# Fitting a nanobody to a MliC family protein

How does a binder grip a surface that offers few large side chains? This site, on a MliC family protein from Phenylobacterium sp., spans strands and loops rich in glycine, alanine and serine, with scattered aromatic rings and charges. A nanobody (VHH) has to fit closely around the rings while finding partners for the polar backbone it buries.

Every structure here is a model, and every verdict on binding is a prediction drawn from the modelled interface rather than a measurement.

Target sequence: MLNPHQPAAVLHCDNGETVEASYADDIAIVRYKNRRHVMRSVISGSGARYVGEGMQWWTKGFDRGTIAPILPGEDVASAEPVTCRAGPPPP

Starting nanobody: EVQLVESGGGLVQPGGSLRLSCAASGRTSSILKMGWFRQAPGQEREFVALIMWSSGNTDYSDSAKGRFTISRDNAKNTVYLQMNSLKPEDTGVYFCAARTITELNKLYWGQGTQVTVSS

Computed backbone of the complex, before any changes:
């Protein structure tokens, strides 16, 4: 069970939304568009890719990720990803 | 909670190789990922490579792909950066960095090790 006092990583997305992510073992808890998604780590060529509850969260580097819906029957999300970055939102 | 100590920097000729090491100590069970940044004088610190601690999956900057390899030794809580085909543009201070699952809003940093690529 994730520690309820553990701060989530906050990333600001190109579409104006926010991703809040926390991690334990092979699980990521991702809040996006006011919904929480429980995701599990899956195979990726690079970075860390998490999939669950209709969403994909794919981290690259230390401060970036992409979020996209993953449709039934897909191994990798085909929808256009939204890039999110740690730090303050752009002006 | 986590301390990082780099080693292996030095002076090398263009085309040469260096292997950097970063040993982690302290609360190492919380490590999510470790990696390397570098900083040339007057430039911002830039990402070089990382490795995900549990899966071993890696991620590289464009400038590092094909020339640099990140690896880990789980028993020693140590990551390595093998740098081959070094160019003068690779000159800078190389910093080890770690992200922990308990403090996702900060990075732990080593003190840096100088890499100089010059004839």
């Amino acid at each position: 069970m994730l520690n309820p006092h553990q701060p989530a990583a906050v990333l600001h997305c190109d579409n104006g939304e926010t991703v809040e992510a926390s991690y334990a073992d092979d699980i990521a808890i991702v809040r996006y568009k006011n919904r929480r998604h429980v995701m599990r780590s899956v195979i990726s060529g690079s970075g860390a890719r998490y999939v669950g509850e209709g969403m994909q969260w794919w981290t690259k580097g230390f401060d970036r990720g992409t979020i996209a819906p993953i449709l039934p029957g897909e191994d990798v999300a085909s929808a256009e990803p939204v890039t999110c970055r740690a730090g303050p939102p752009p002006p | 909670e986590v301390q990082l100590v780099e080693s292996g920097g030095g002076l090398v000729q263009p085309g040469g190789s260096l292997r950097l090491s970063c040993a982690a100590s302290g609360r190492t069970s919380s490590i999510l990922k470790m990696g390397w940044f570098r900083q040339a004088p007057g430039q911002e610190r830039e990402f070089v490579a990382l490795i995900m601690w549990s899966s071993g999956n890696t991620d590289y900057s464009d400038s590092a792909k094909g020339r640099f390899t990140i690896s880990r030794d789980n028993a020693k809580n140590t990551v390595y950066l093998q740098m081959n085909s070094l160019k003068p543009e690779d000159t800078g201070v190389y910093f080890c960095a770690a992200r922990t699952i308990t403090e996702l809003n900060k990075l732990y940093w080593g003190q840096g090790t100088q890499v100089t690529v010059s004839s």

Numbering is sequential along each chain, not an antibody scheme. At the start, binder K33, F37, F47, L50, R99 and L107 gather around target F62. The binder's CDR2 loop lies along target S44, G47 and A48, while binder L32, I101 and L104 meet target Y23.

Each mutant is made from, and compared with, the best design so far, called the parent. Its substitutions carry forward only if it is predicted to beat that parent.

## R99E

Binder R99, in CDR3, rests on target F62, hydrogen-bonds to its backbone and forms a salt bridge with target D63. Bearing R99E, the binder is predicted to bind much less strongly. No reliable pose emerges. The likely cause is charge reversal, which sets a carboxylate beside D63, where it would be repelled.

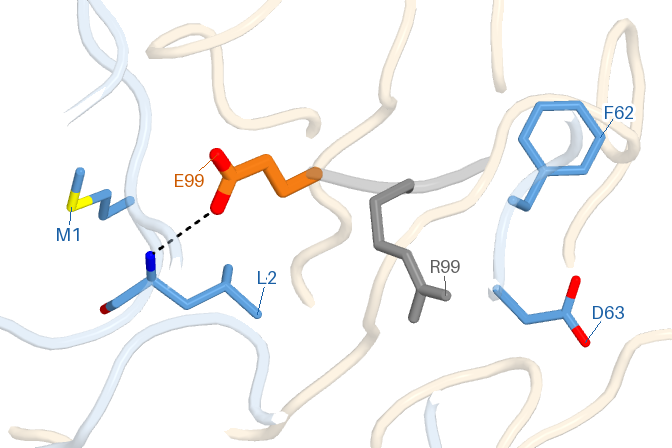
R99E near target F62 and D63, with the old side chain gray, the new one orange and target residues blue. The close-ups each come from a single predicted structure, whose polar contacts are dashed; some don't hold up in repeat predictions, and the text doesn't count them.

## L50M/D59S

In CDR2, L50 lies against target G61 and F62, while D59 touches target G47 and K60 and hydrogen-bonds to the G61 backbone. Checked in silico, L50M/D59S looks like a major downgrade, with no dependable placement. Methionine is more flexible than leucine, and serine may be too short for the hydrogen bond, but their effects cannot be separated.

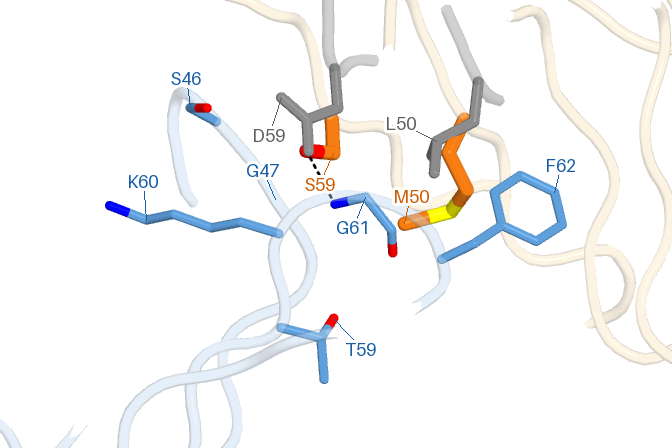
L50M/D59S beside target G47, K60, G61 and F62.

## A97Y

A97, at the base of CDR3, only grazes target F62. For the A97Y variant, predicted binding deteriorates sharply, and the pose becomes uncertain. A faint contact need not mean spare room: tyrosine probably crowds the space that F62 occupies.

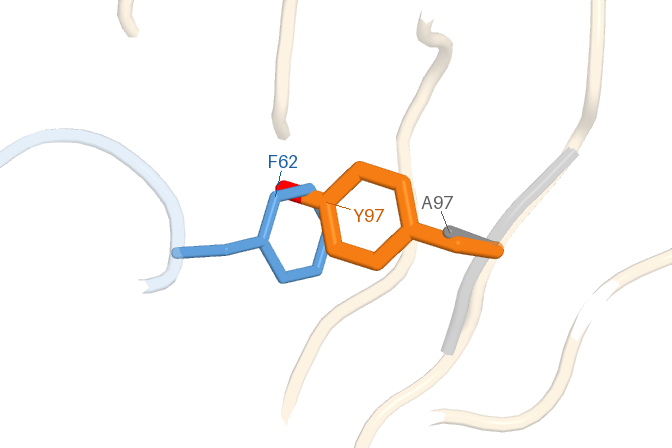
A97Y near target F62, overlaid on the parent's pose.

## T58S/R99S

T58, in CDR2, makes a backbone-to-backbone hydrogen bond with target G47, and R99 engages target F62 and D63. The T58S/R99S variant loses predicted affinity.

S58 keeps the hydrogen bond, which needs no particular side chain. S99 still touches F62 but gives up the hydrogen bond and salt bridge, and binder L104 loses touch with target S22. These uncompensated losses suggest position 99 is responsible, though neither substitution is tested alone.

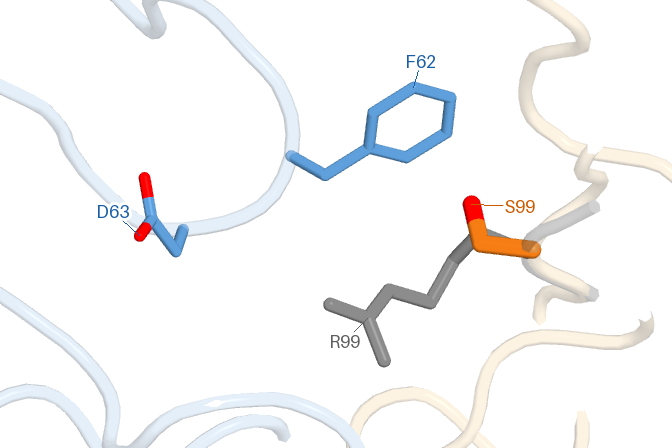
R99S beside target F62 and D63.

## D59L

Binder D59 sits against target G47 and K60 and bonds to the G61 backbone. With D59L, the binder is expected to bind far more weakly, and it finds no convincing pose. Leucine is similar in size to aspartate but its side chain cannot accept a hydrogen bond, so it may leave the target backbone buried without a partner.

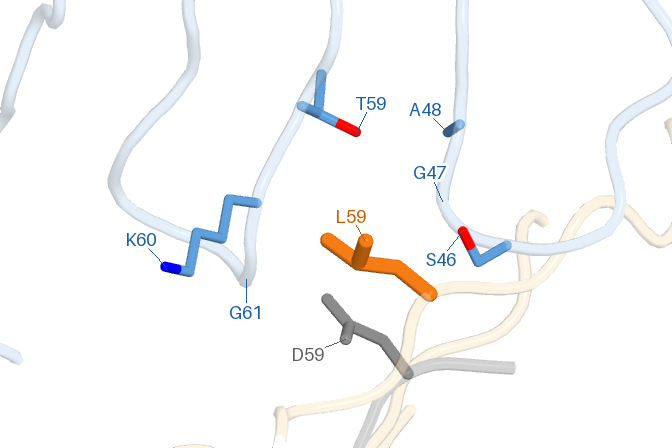
D59L among target G47, K60 and G61.

## G35F

G35, at the end of CDR1, makes only marginal contact with target F62. In silico, G35F looks like a severe downgrade, and the complex cannot be modelled with confidence. Having no side chain, glycine probably leaves a hollow for the target's ring, which a phenylalanine on the binder would fill.

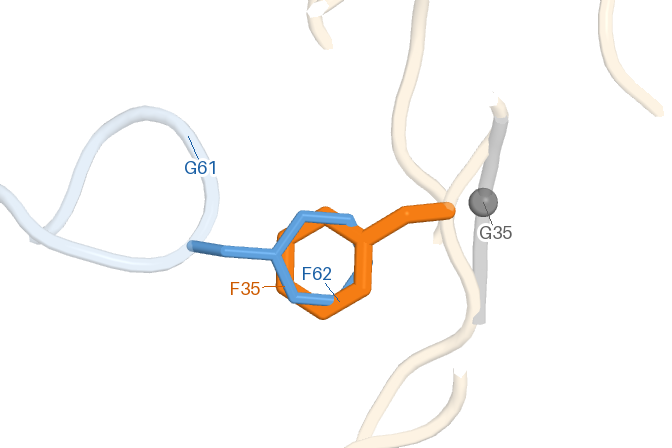
G35F near target G61 and F62, overlaid on the parent's pose.

## L50Y/R99F/L104N

Binder L50 and R99 both flank target F62, while L104, in CDR3, covers target A8, A9, S22 and Y23. For this mutant, predicted binding falls steeply, leaving no trustworthy pose. The new rings may crowd F62, and asparagine removes a nonpolar contact, but no single substitution can be blamed.

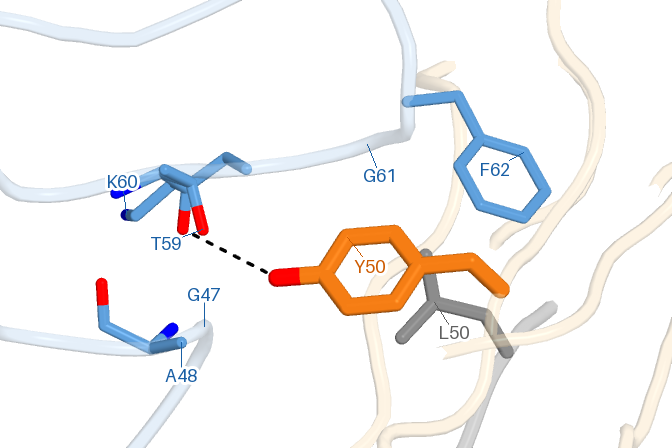
L50Y beside target K60, G61 and F62.

## L50I

L50 presses on target G61 and F62. The L50I variant loses a great deal of predicted affinity, and its placement is unresolved. Isoleucine matches leucine in size and hydrophobicity but branches closer to the backbone, which suggests that exact shape matters here.

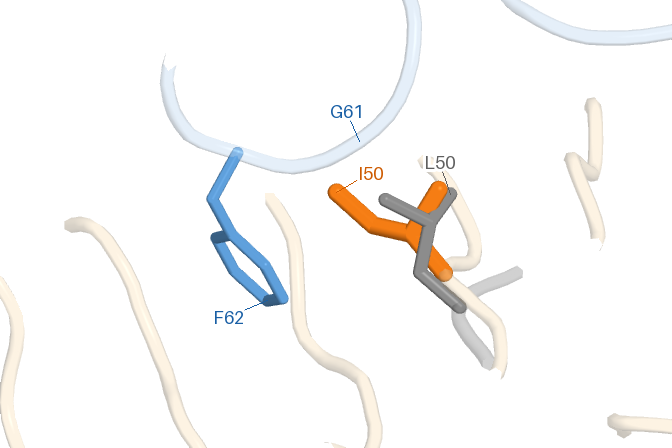
L50I against target G61 and F62.

## L104K

Binder L104 lies across target A8, A9, S22 and Y23. Carrying L104K, the binder is predicted to bind much less strongly, with no settled pose. Lysine probably suits this patch poorly because it is long and brings a charge to a largely uncharged surface.

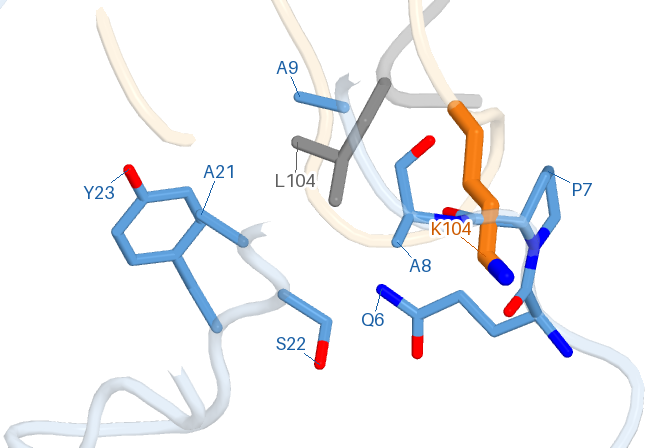
L104K near target A8, A9, S22 and Y23, overlaid on the parent's pose.

## K33W/D59W/L104V

K33, in CDR1, touches target F62 and, like D59, hydrogen-bonds to the target's G61 backbone; L104 covers the patch around target A9. Checked computationally, this combination looks far worse and yields no credible pose. The tryptophans plausibly disrupt the bonding to G61, and their presence hides whatever valine does.

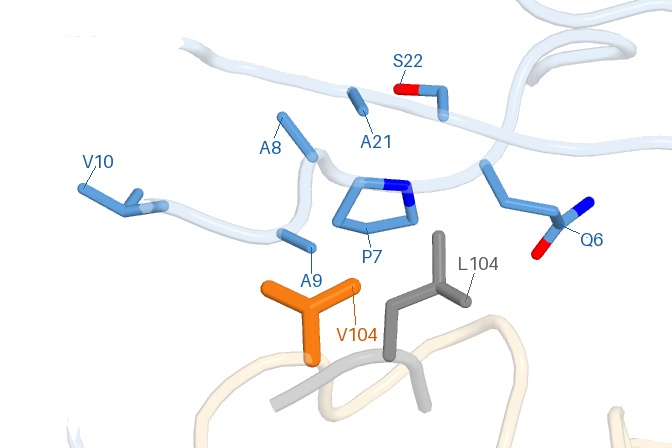
L104V near target A8, A9 and S22.

## M52F/N57F

In CDR2, M52 rests on target A48, and N57 hydrogen-bonds to target S44 and the G47 backbone. For M52F/N57F, modelled binding deteriorates greatly, and no pose stands out. Phenylalanine cannot replace asparagine's hydrogen bonds, and the paired rings may be too bulky for this loop.

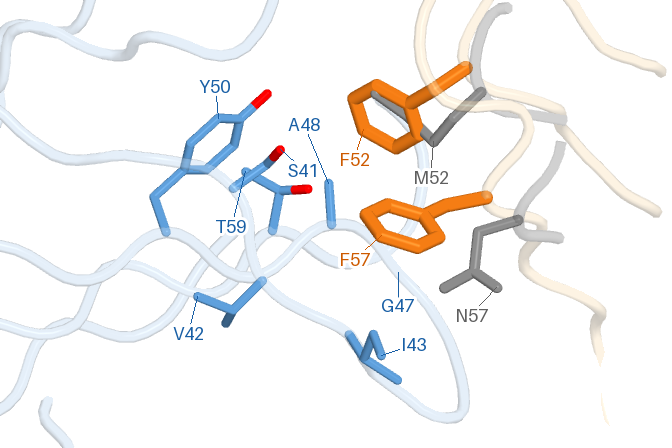
M52F/N57F near target I43, G47, A48 and Y50.

## L32N/L104M

L32, in CDR1, and L104 both contact target Y23, with L104 also reaching target A8, A9 and S22. The L32N/L104M variant suffers a large loss of predicted affinity and lacks a reliable pose. Polar asparagine may cover the ring poorly, or the longer methionine may not fit.

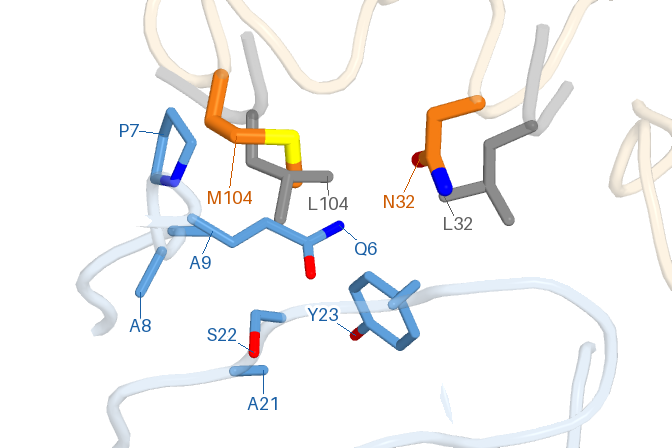
L32N/L104M around target A8, A9, S22 and Y23.

## K33I/R99N/L107Q

K33, R99 and the CDR3 residue L107 all touch target F62; K33 and R99 also bond to the target backbone, and R99 pairs with target D63. Bearing these substitutions, the binder is expected to bind much more weakly. Its pose is uncertain, perhaps because so much of the lining around F62 changes at once.

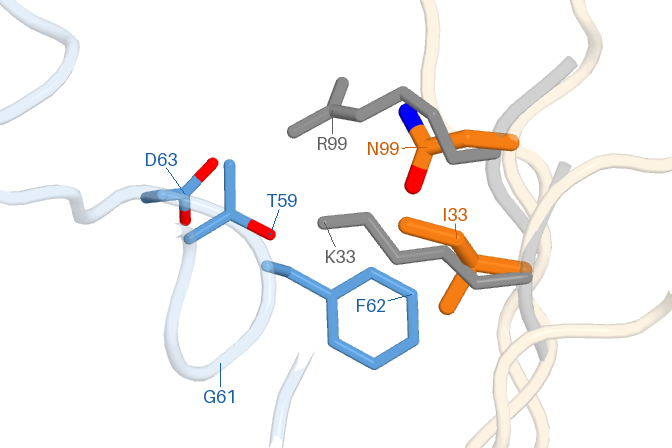
K33I and R99N near target G61, F62 and D63, overlaid on the parent's pose.

## L104F

L104 spans target A8, A9, S22 and Y23. In silico, L104F looks like a substantial downgrade.

The binder shifts, with F104 now on target A9 and V10. Binder M52 reaches target Y23, and binder N57 touches target A48 and hydrogen-bonds to target S41. The ring seems too large for the original fit, and the new contacts apparently do not repay the rearrangement.

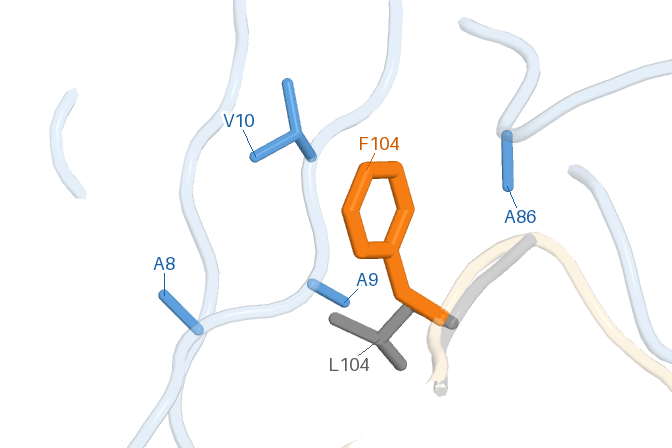
L104F near target A8, A9 and V10, with the parent overlaid on the mutant's pose.

## M34I

M34, in CDR1, has only a glancing contact with target F62. For the M34I variant, binding is predicted to improve, and this mutant becomes the parent.

I34 is just as peripheral, so contacts do not explain the gain. This side chain usually points into a nanobody's core, where isoleucine might steady the neighboring K33 and G35.

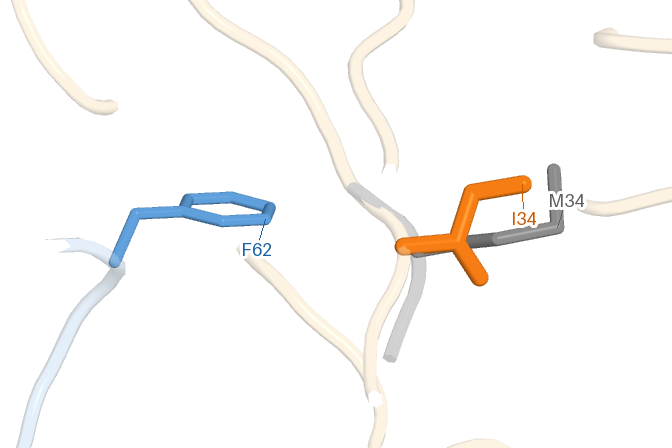
M34I near target F62.

## S54K/N57Q

In CDR2, S54 has no lasting contact with the target, while N57 bonds to target S44 and the G47 backbone. The S54K/N57Q variant gains predicted affinity and becomes the parent, with M34I retained.

K54 forms a salt bridge with target D25. The longer Q57 gives up G47 but bonds to both the side chain and backbone of S44. Either change could account for the gain.

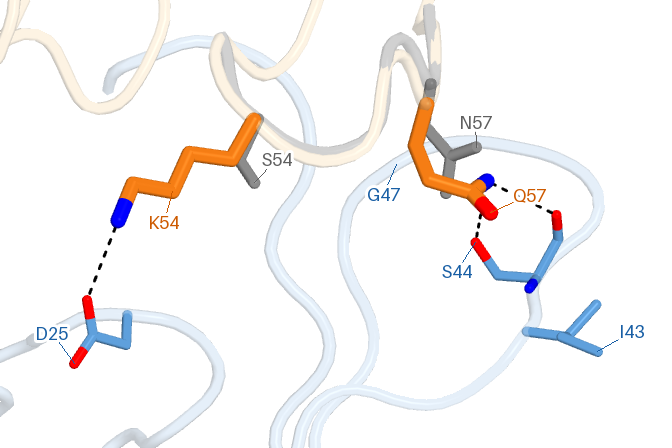
S54K/N57Q near target D25, S44 and G47.

## G35W/K54Y/L104Y

Binder G35 skims target F62, K54 pairs with target D25, and L104 covers target A8, A9, S22 and Y23. With these substitutions, the binder is predicted to bind far less strongly, and no firm pose is found. Tyrosine at 54 cannot form the salt bridge, and the rings at 35 and 104 probably repeat the crowding inferred for G35F and L104F.

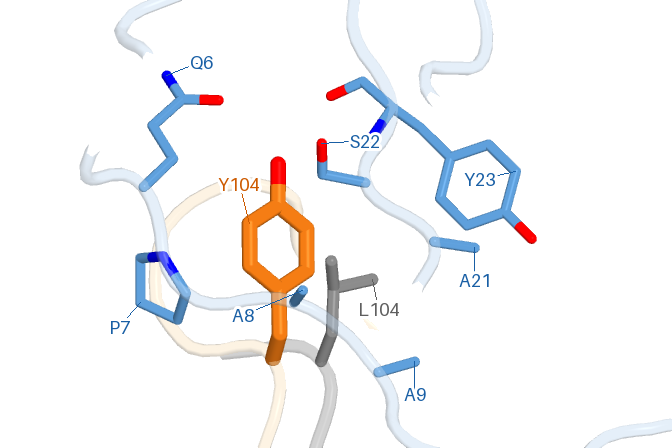
L104Y near target A8, A9, S22 and Y23, overlaid on the parent's pose.

## R99Q/L104P/K106E

In this parent, R99 touches target F62 and bonds to its backbone but no longer pairs with target D63. L104 covers its usual patch, and K106, also in CDR3, has no persistent target contact. Checked in silico, R99Q/L104P/K106E looks like an upgrade, and it is carried forward.

Q99 still rests on F62 without the hydrogen bond, and E106 stays clear of the target. P104 lies on target P7, A8 and A9. Binder N105, itself unchanged, now touches A9 and hydrogen-bonds to the backbone of target A8 and V10. Proline may shape the loop so that N105 reaches this strand, although no mutant isolates its effect.

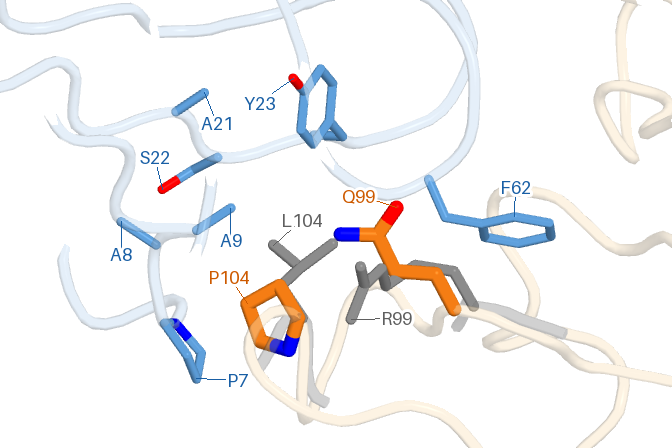
R99Q and L104P near target P7, A8, A9 and F62.

## What this target wants from a binder

The best design carries M34I/S54K/N57Q/R99Q/L104P/K106E. It has a confidently modelled interface and is predicted to bind far better than the starting nanobody.

Final nanobody: EVQLVESGGGLVQPGGSLRLSCAASGRTSSILKIGWFRQAPGQEREFVALIMWKSGQTDYSDSAKGRFTISRDNAKNTVYLQMNSLKPEDTGVYFCAAQTITEPNELYWGQGTQVTVSS

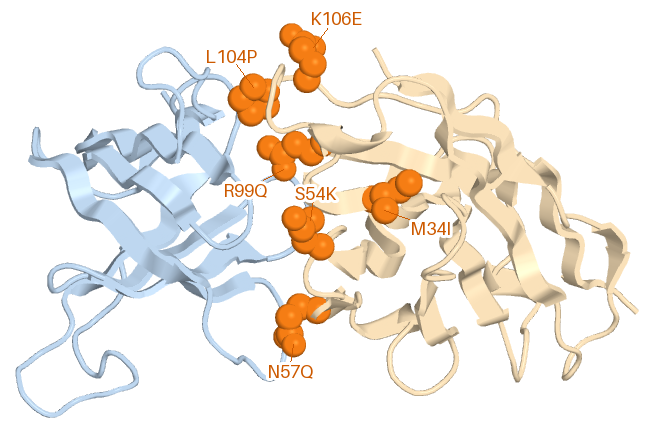
The whole final complex, with the target pale blue, the binder pale orange and side chains that differ from the start as orange spheres.

The predictions favor a close-fitting, mostly nonpolar pocket for target F62, lined by binder K33, F37, F47, L50, Q99 and L107. They favor leucine's shape at 50, small residues at 35 and 97, and isoleucine over methionine at 34. Position 99 can do without arginine's charge, at least alongside P104 and E106.

Around that pocket, the favored design gives the target backbone polar partners: binder K33 and D59 for target G61, the backbone of binder T58 for target G47, Q57 for target S44, and N105 for target A8 and V10. Binder D59 also bonds to target S46, and K54 supplies a positive charge for target D25. Nonpolar L32 and I101 cover target Y23, M52 covers target A48, and compact P104 sits on target P7 to A9.

The predictions argue against aromatic bulk at binder positions 35, 97 and 104, lysine at 104, glutamate at 99, and a nonpolar replacement for D59.